Researcher: The target is a Pseudomonadota protein containing a regulator of ribonuclease activity B domain: MIIDEKSTSDVLKQYQELGFDLTKPMIIEFFIGGSQKNLQSIESQLISYRQDFQISIEQDEFGEMWTCYCSVNIVPSLENILAIETTLFGIAQKNDCNYEGFGSYGN

The starting antibody Fv is: VH: QITLKESGPTLVKPTQTLTLTCTVSGFKLSAKAINWIRQPPGKALEWLGVIFLNDEKDYNAAFMSRLTITKDNSKNQVVLTMNNMDPVDTATYYCARERSGEVMGAFLYWGQGTLVTVSS VL: DIQMTQSPSSLSASVGDRVTITCKASQDIHFLLAWYQQKPGKAPKLLIYDADSRQTGVPDRFSGSGYGTDFTFTISSLQPEDIATYFCQQYLSSPPTFGQGTKLEIK

Folding the sequences together gives this model.
Amino acid sequence: MIIDEKSTSDVLKQYQELGFDLTKPMIIEFFIGGSQKNLQSIESQLISYRQDFQISIEQDEFGEMWTCYCSVNIVPSLENILAIETTLFGIAQKNDCNYEGFGSYGN
Amino acid sequence: QITLKESGPTLVKPTQTLTLTCTVSGFKLSAKAINWIRQPPGKALEWLGVIFLNDEKDYNAAFMSRLTITKDNSKNQVVLTMNNMDPVDTATYYCARERSGEVMGAFLYWGQGTLVTVSS
Amino acid sequence: DIQMTQSPSSLSASVGDRVTITCKASQDIHFLLAWYQQKPGKAPKLLIYDADSRQTGVPDRFSGSGYGTDFTFTISSLQPEDIATYFCQQYLSSPPTFGQGTKLEIK
Repeated sequence: MIIDEKSTSDVLKQYQELGFDLTKPMIIEFFIGGSQKNLQSIESQLISYRQDFQISIEQDEFGEMWTCYCSVNIVPSLENILAIETTLFGIAQKNDCNYEGFGSYGN
Repeated sequence: QITLKESGPTLVKPTQTLTLTCTVSGFKLSAKAINWIRQPPGKALEWLGVIFLNDEKDYNAAFMSRLTITKDNSKNQVVLTMNNMDPVDTATYYCARERSGEVMGAFLYWGQGTLVTVSS
Repeated sequence: DIQMTQSPSSLSASVGDRVTITCKASQDIHFLLAWYQQKPGKAPKLLIYDADSRQTGVPDRFSGSGYGTDFTFTISSLQPEDIATYFCQQYLSSPPTFGQGTKLEIK
């Protein structure tokens, strides 16, 4: 998957329509899918990249797939989000994981 | 493993109040929102509302006058209460969670659903 | 509320056929559309999110496309296990709304 600036921009427009203040920090949750083994192998890289990530890993309802959530409190500018997405995509791709996107509950 | 499961009565009389409980595991209600969605037999799904991790709620305007969603994080339970039930409210009721922490998104995780029949 | 209109309402096809289902939104929803599969007596299963992104574990024969108001869901080579109802969902604005579905049968 290639990081798509238009898609990220459209999500941020949705946040504005929902009434979020994009000039203030908010918790953004980025997520990466993969096997348990592969996600465990990149956890140290994720923390090394951003020490302010809060990381949690969940197993899906069928026990076959896992998701790693990387949460951080940042000002959600397009530049800030794209920089993180690009880095997480690179880490995921090198380790047979799939960067799946980001979400937020706002501020 | 993430699971969601609906429980409650399967038969309700008109005018009565429906109470359904969604019990979750594999994640914390302090971290993720839970949605209620229903499907009348042979019809499209209808979103009822959501309760967020901070207890804020958003209800579908069509139901908000008789709908309440509450939760108890320590019991891993989300409760739907719907007053003044009518036969048109007969449906399968689901609880569901989005893919990630997001206000509005696609629903990745669903309970098995529970059919509630409203009849005299 | 944003209305989602699906066509066709039902469809018969043979194993191996290419199947196409369309969904039209009553207003611009960008890419914020999902496709679900639902078998009788079961909860919906998410297949496609963000118009064209396949959920982890979903077979490659399922795909989506579109932006704005007109969206297409495709099964490239129909399999016997694909008998189900398929429906779309928008998530640009509250309430999220769903199409009424397309019932897919094998000839």

Where do they meet?

Modeller: The structures and binding outcomes here are all predictions, with no measurements behind them. Numbering runs sequentially along each chain, and residues without a VH or VL label are the target's. The VH CDR-H3 loop lies against strands bearing E29, F31, E58, Y69 and S104. CDR-H1 and CDR-H2 meet Y105, while VL reaches the helix around V11 and Q14.

Researcher: What happens with VH G to D at position 26 and E to M at position 102?

Modeller: The CDR-H1 glycine grazes E58, and the CDR-H3 glutamate grazes G103, S104 and Y105. The variant ranks far worse, with no reliable pose. Aspartate might repel E58, but the two effects cannot be separated.

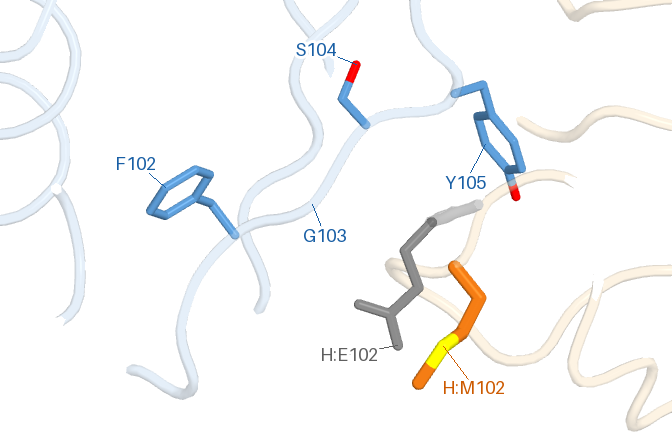
E to M at VH position 102 near G103, S104 and Y105, with the old side chain gray, the new one orange and target residues blue. In every panel, a dashed line is a polar contact in that particular model; the text goes by what most predictions agree on, which may be fewer bonds.

Researcher: And VH L to I at position 53, with S to T at position 100?

Modeller: The CDR-H2 leucine rests on Y105, the CDR-H3 serine on F31 and Y69. The predicted loss is large, and the placement uncertain. Both replacements branch close to the backbone, which may crowd these aromatic surfaces.

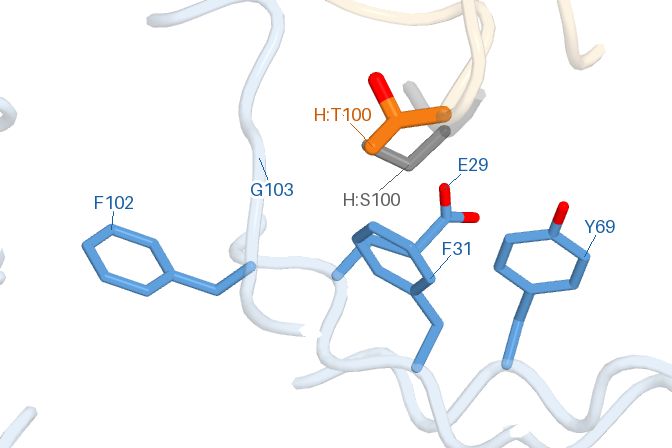
S to T at VH position 100, overlaid on the earlier pose near F31 and Y69.

Researcher: What about F to H at VH position 27 and L to S at VL position 32?

Modeller: The phenylalanine brushes E58, and the CDR-L1 leucine contacts Q14. The modelled interaction gets much weaker, without a dependable pose. Making these hydrophobic residues more polar could cost packing or loop support.

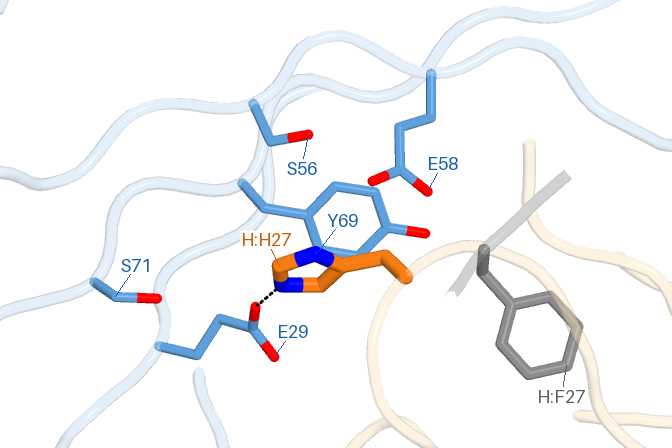
F to H at VH position 27, near S56 and E58.

Researcher: How about VH R to H at position 97 and E to R at position 102?

Modeller: The original arginine forms a salt bridge with E58 and a hydrogen bond with Y69; the glutamate skims G103 to Y105. This ranks far worse. No clear pose emerges, but a shorter, mostly neutral histidine probably cannot maintain the bridge.

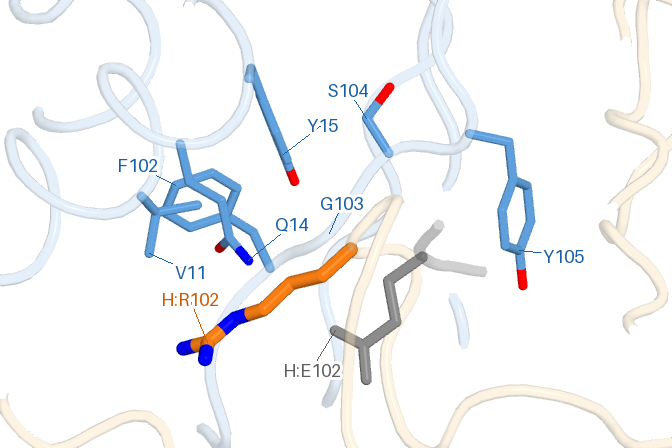
E to R at VH position 102, near Q14 and S104.

Researcher: Suppose VH takes E to M at position 98 and E to L at position 102?

Modeller: The first glutamate has no steady target contact, and the second only slight ones. Even so, the pair is predicted to weaken binding greatly. The pose is unresolved, and the old contacts do not explain the loss.

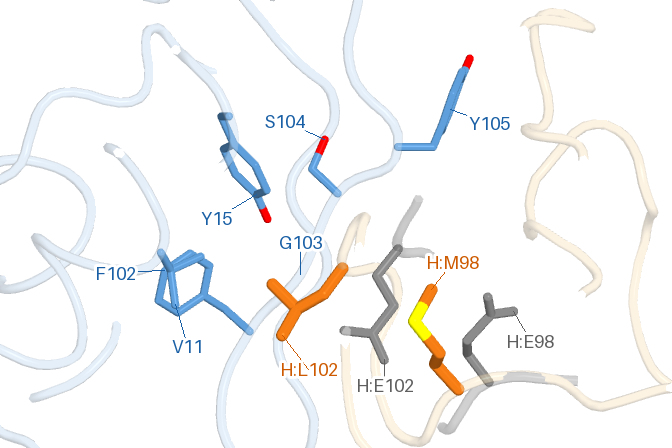
E to M at VH position 98 and E to L at 102, near Y15 and Y105.

Researcher: What of G to Y at VH position 101, with Y to R at VL position 49?

Modeller: The glycine's backbone hydrogen-bonds to E29 and the S104 backbone; the framework tyrosine hardly reaches E100. A large predicted loss follows, with no trustworthy pose. A bulky ring may not fit where the backbones approach so closely.

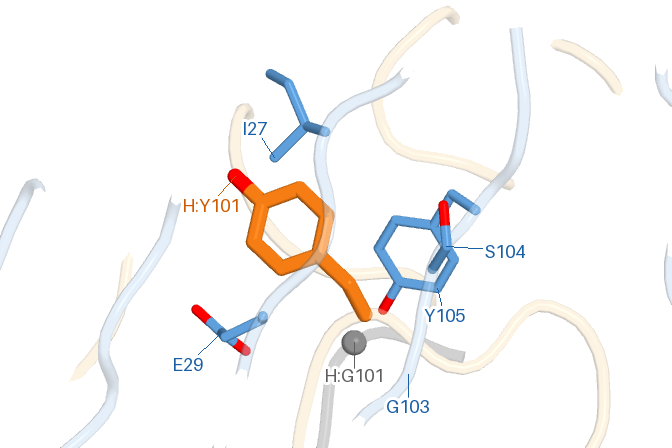
G to Y at VH position 101, near E29 and S104.

Researcher: And VH L to F at position 53, with R to S at position 97?

Modeller: The leucine contacts Y105, while the arginine holds E58 and Y69. The variant ranks worse and sits differently. Phenylalanine meets Y15, L18, F20, S104 and Y105, but serine finds no steady partner. The extra packing may not repay the lost salt bridge.

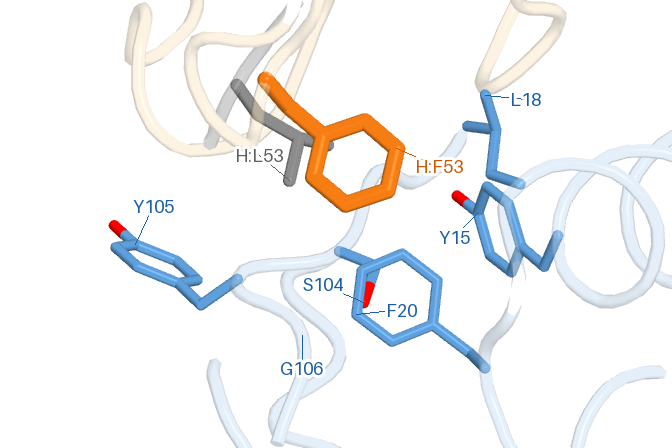
L to F at VH position 53 near Y15, L18 and Y105, with the old binder overlaid on the new pose.

Researcher: What about VL D to T at position 52 and T to Y at position 56?

Modeller: Both lie in CDR-L2. The aspartate has no lasting contact, while the old threonine touches M65 and hydrogen-bonds to E100. This is a predicted gain, and both replacements enter the working design. VL T52 still has no partner, VL Y56 keeps M65 but loses the hydrogen bond, and VL Y67 now packs against D10. These contacts do not clearly explain the gain or say which replacement matters.

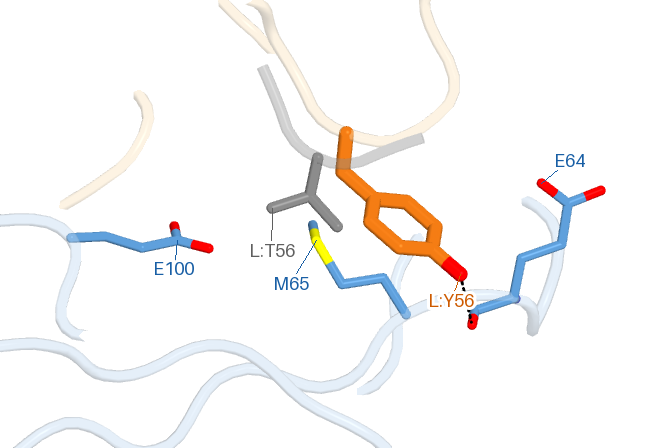
T to Y at VL position 56, near E64, M65 and E100.

Researcher: From there, E to L at VH position 102 and Y to T at VL position 56?

Modeller: The glutamate skims G103 to Y105, and the tyrosine leans on M65. The modelled interaction becomes far weaker. Without a reliable pose, the cause is unclear.

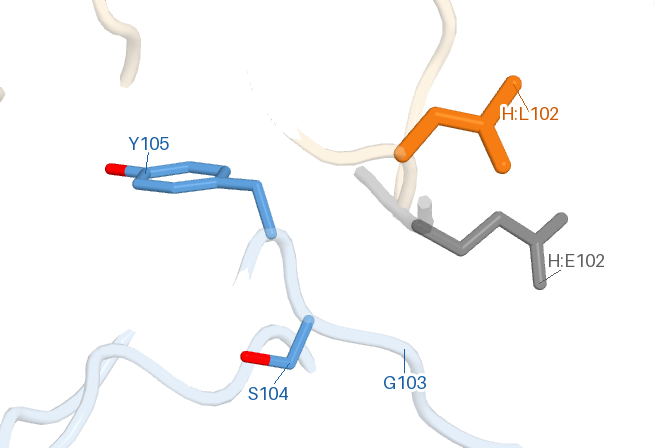
E to L at VH position 102, near G103, S104 and Y105.

Researcher: How do VH S to V at position 100 and G to N at position 101 fare?

Modeller: The serine sits against F31 and Y69, and the glycine bonds to E29 and S104. The variant ranks far worse and cannot be placed confidently. Added bulk may distort this closely fitted stretch.

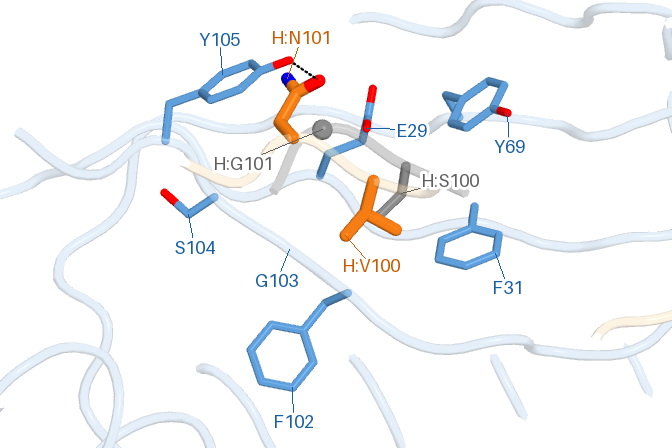
S to V at VH position 100 and G to N at 101, near E29, F31 and S104.

Researcher: And G to Y at VH position 101, with Y to D at VL position 91?

Modeller: Both original residues make backbone hydrogen bonds, the glycine to E29 and S104, the CDR-L3 tyrosine to Q14. Binding is predicted to weaken sharply, with no settled pose. Losing the small, flexible glycine is again a plausible cause, though not an isolated one.

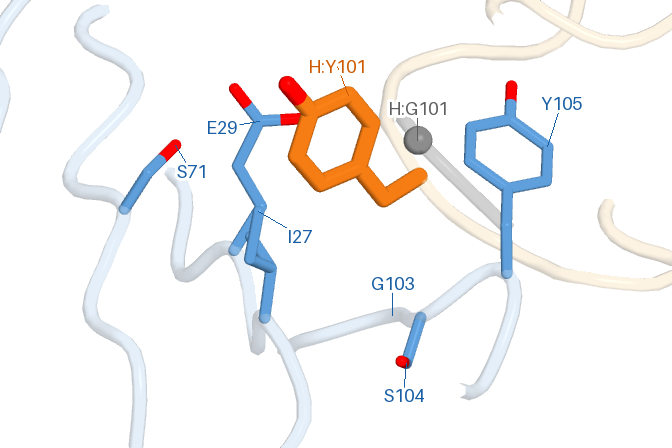
G to Y at VH position 101, near I27, E29 and S104.

Researcher: What about VH R to N at position 97 and V to T at position 103?

Modeller: The arginine engages E58 and Y69. The valine nestles against L18, F20 and Y105, pairing backbones with S104. The predicted loss is large and the geometry uncertain. Asparagine lacks the charge, and threonine may be too polar for that hydrophobic patch.

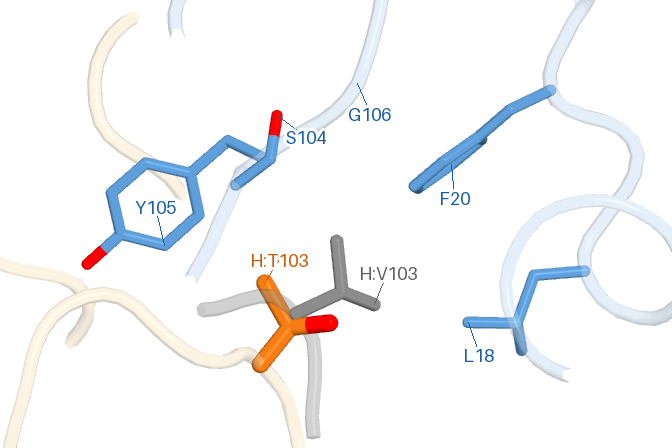
V to T at VH position 103, overlaid on the earlier pose near L18, F20 and Y105.

Researcher: Suppose VH takes A to I at position 33 and R to N at position 99?

Modeller: The alanine touches Y105 and bonds to it through its backbone. The arginine contacts F31, with a backbone bond to Y69. This ranks far worse, lacking a dependable pose. Crowding at Y105 or lost packing on F31 could be responsible.

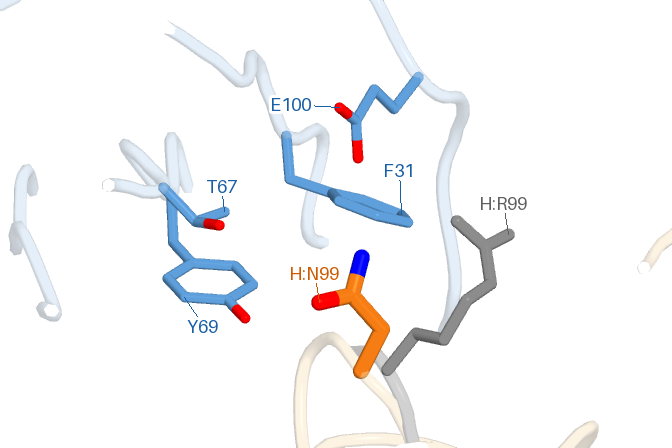
R to N at VH position 99, overlaid on the earlier pose near F31 and Y69.

Researcher: And VH L to K at position 53, with S to Q at position 100?

Modeller: The leucine meets Y105, the serine F31 and Y69. The modelled interaction gets much weaker, and no placement is convincing. Long polar side chains may suit these aromatic contacts poorly.

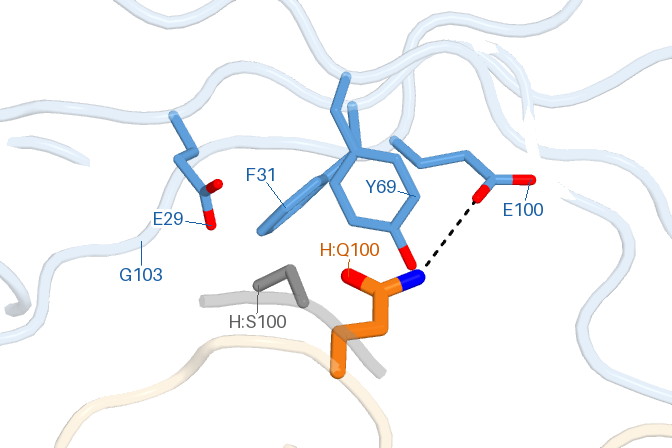
S to Q at VH position 100, near E29, F31 and Y69.

Researcher: What of VH E to M at position 102 and Y to H at position 109?

Modeller: The glutamate brushes G103 to Y105, and the tyrosine rests on D60. The variant ranks worse. Methionine makes only glancing contacts, while histidine touches and hydrogen-bonds to E61. VH K32 loses its E58 salt bridge and Y69 packing, which may outweigh the new bond.

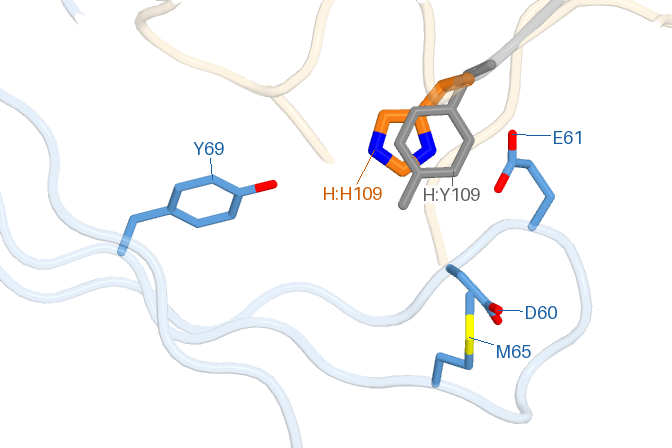
Y to H at VH position 109, near D60 and E61.

Researcher: How about E to R at VH position 102, with Y to T at VL position 56?

Modeller: The glutamate again grazes G103 to Y105, and the tyrosine contacts M65. The result is a predicted loss. Arginine bonds to Q14 and touches G103; threonine keeps M65 and regains the E100 bond. However, VH Q1 trades its Q59 and G63 packing for a bond to E61, and VH K32 loses its E58 bridge, possibly offsetting the additions.

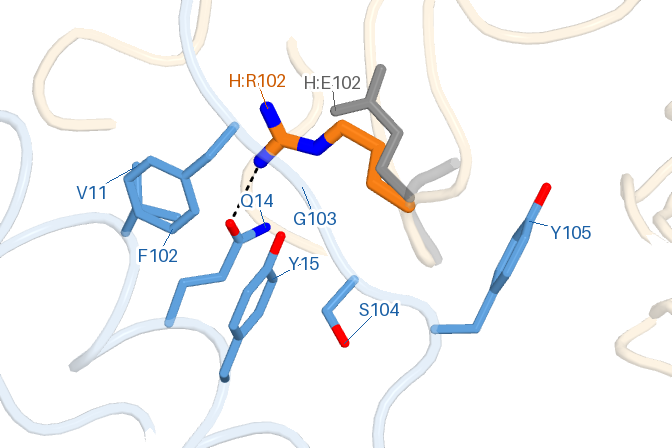
E to R at VH position 102, near Q14 and G103.

Researcher: And VH E to L at position 102, with V to F at position 103?

Modeller: The glutamate has only its light contacts; the valine meets L18, F20 and Y105 and pairs backbones with S104. This ranks far better and becomes the working design.

The pose shifts. VH L102 packs against V11, takes over the S104 pairing and bonds through its backbone to Y15. VH F103 lies against Q14, Y15 and L18. VH F27 and VH K28 gain contacts with E58 and S56 respectively, while the VH N-terminus releases Q59 and G63. Hydrophobic coverage of the helix probably helps. Since the same leucine appears in two much poorer variants, any benefit from it may depend on its aromatic neighbour.

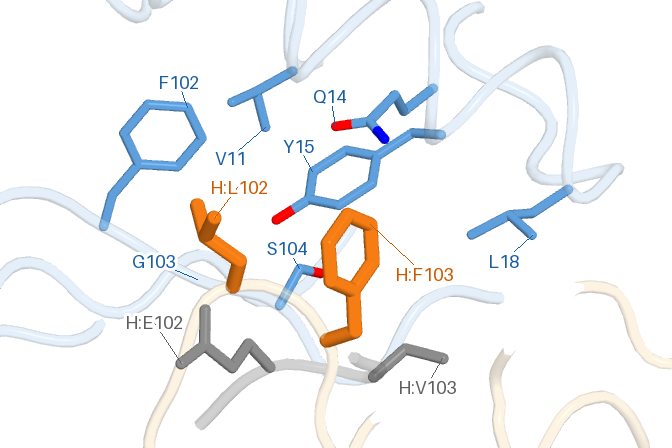
E to L at VH position 102 and V to F at 103, near V11, Y15 and L18.

Researcher: What about L to P at VH position 102 and Y to T at VL position 56?

Modeller: The leucine engages V11, Y15 and S104; the tyrosine now touches F62 and hydrogen-bonds to E64. Predicted binding is essentially unchanged, so the working design stays. Proline loses V11 but keeps both backbone bonds, and threonine retains only F62. This suggests that the backbone at VH position 102 matters more than its side-chain packing.

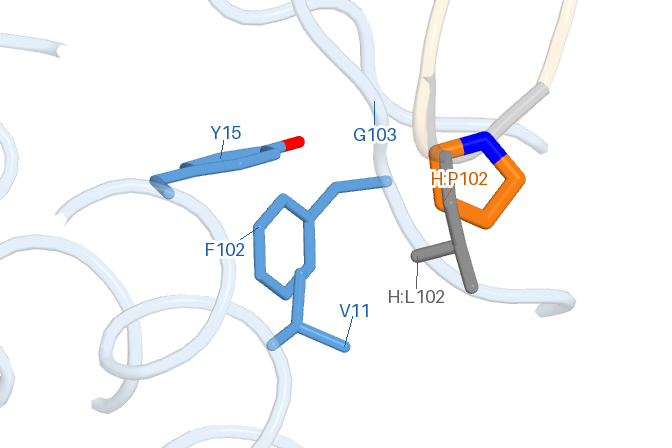
L to P at VH position 102, near V11 and Y15.

Researcher: Which design ranks best overall?

Modeller: The one carrying VL T52, VL Y56, VH L102 and VH F103, a large predicted gain over the start: VH: QITLKESGPTLVKPTQTLTLTCTVSGFKLSAKAINWIRQPPGKALEWLGVIFLNDEKDYNAAFMSRLTITKDNSKNQVVLTMNNMDPVDTATYYCARERSGLFMGAFLYWGQGTLVTVSS VL: DIQMTQSPSSLSASVGDRVTITCKASQDIHFLLAWYQQKPGKAPKLLIYDATSRQYGVPDRFSGSGYGTDFTFTISSLQPEDIATYFCQQYLSSPPTFGQGTKLEIK

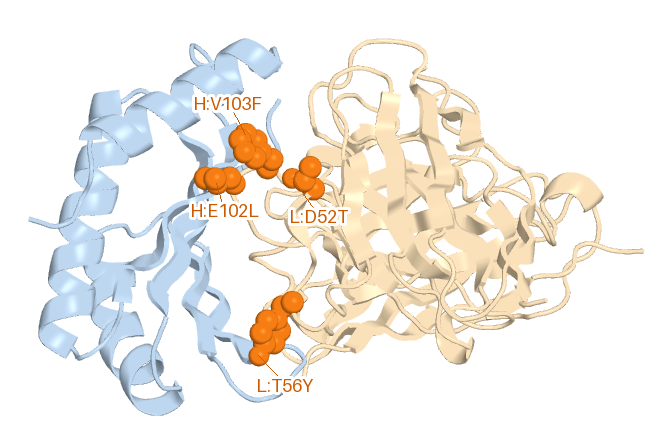
The final complex, with the target pale blue, the binder pale orange and side chains that differ from the start as orange spheres.

Researcher: So what does this target want from a binder?

Modeller: The predictions favor hydrophobic cover for its helix: an aromatic ring at VH position 103 beside leucine or proline at 102, with VL positions 30 to 32 and 92 gathered around L18. They also favor backbone pairing with S104 through VH positions 102 and 104, positive charges at VH positions 32 and 97 facing E29 and E58, and packing on Y105 from VH A33 and VH F52. VL position 56 appears to accept tyrosine or threonine in this pose.

They favor keeping VH positions 100 and 101 small, and disfavor removing VH R97 or making VH positions 53 and 103 polar. Those cautions come from paired replacements made before the pose shifts, so each remains an inference.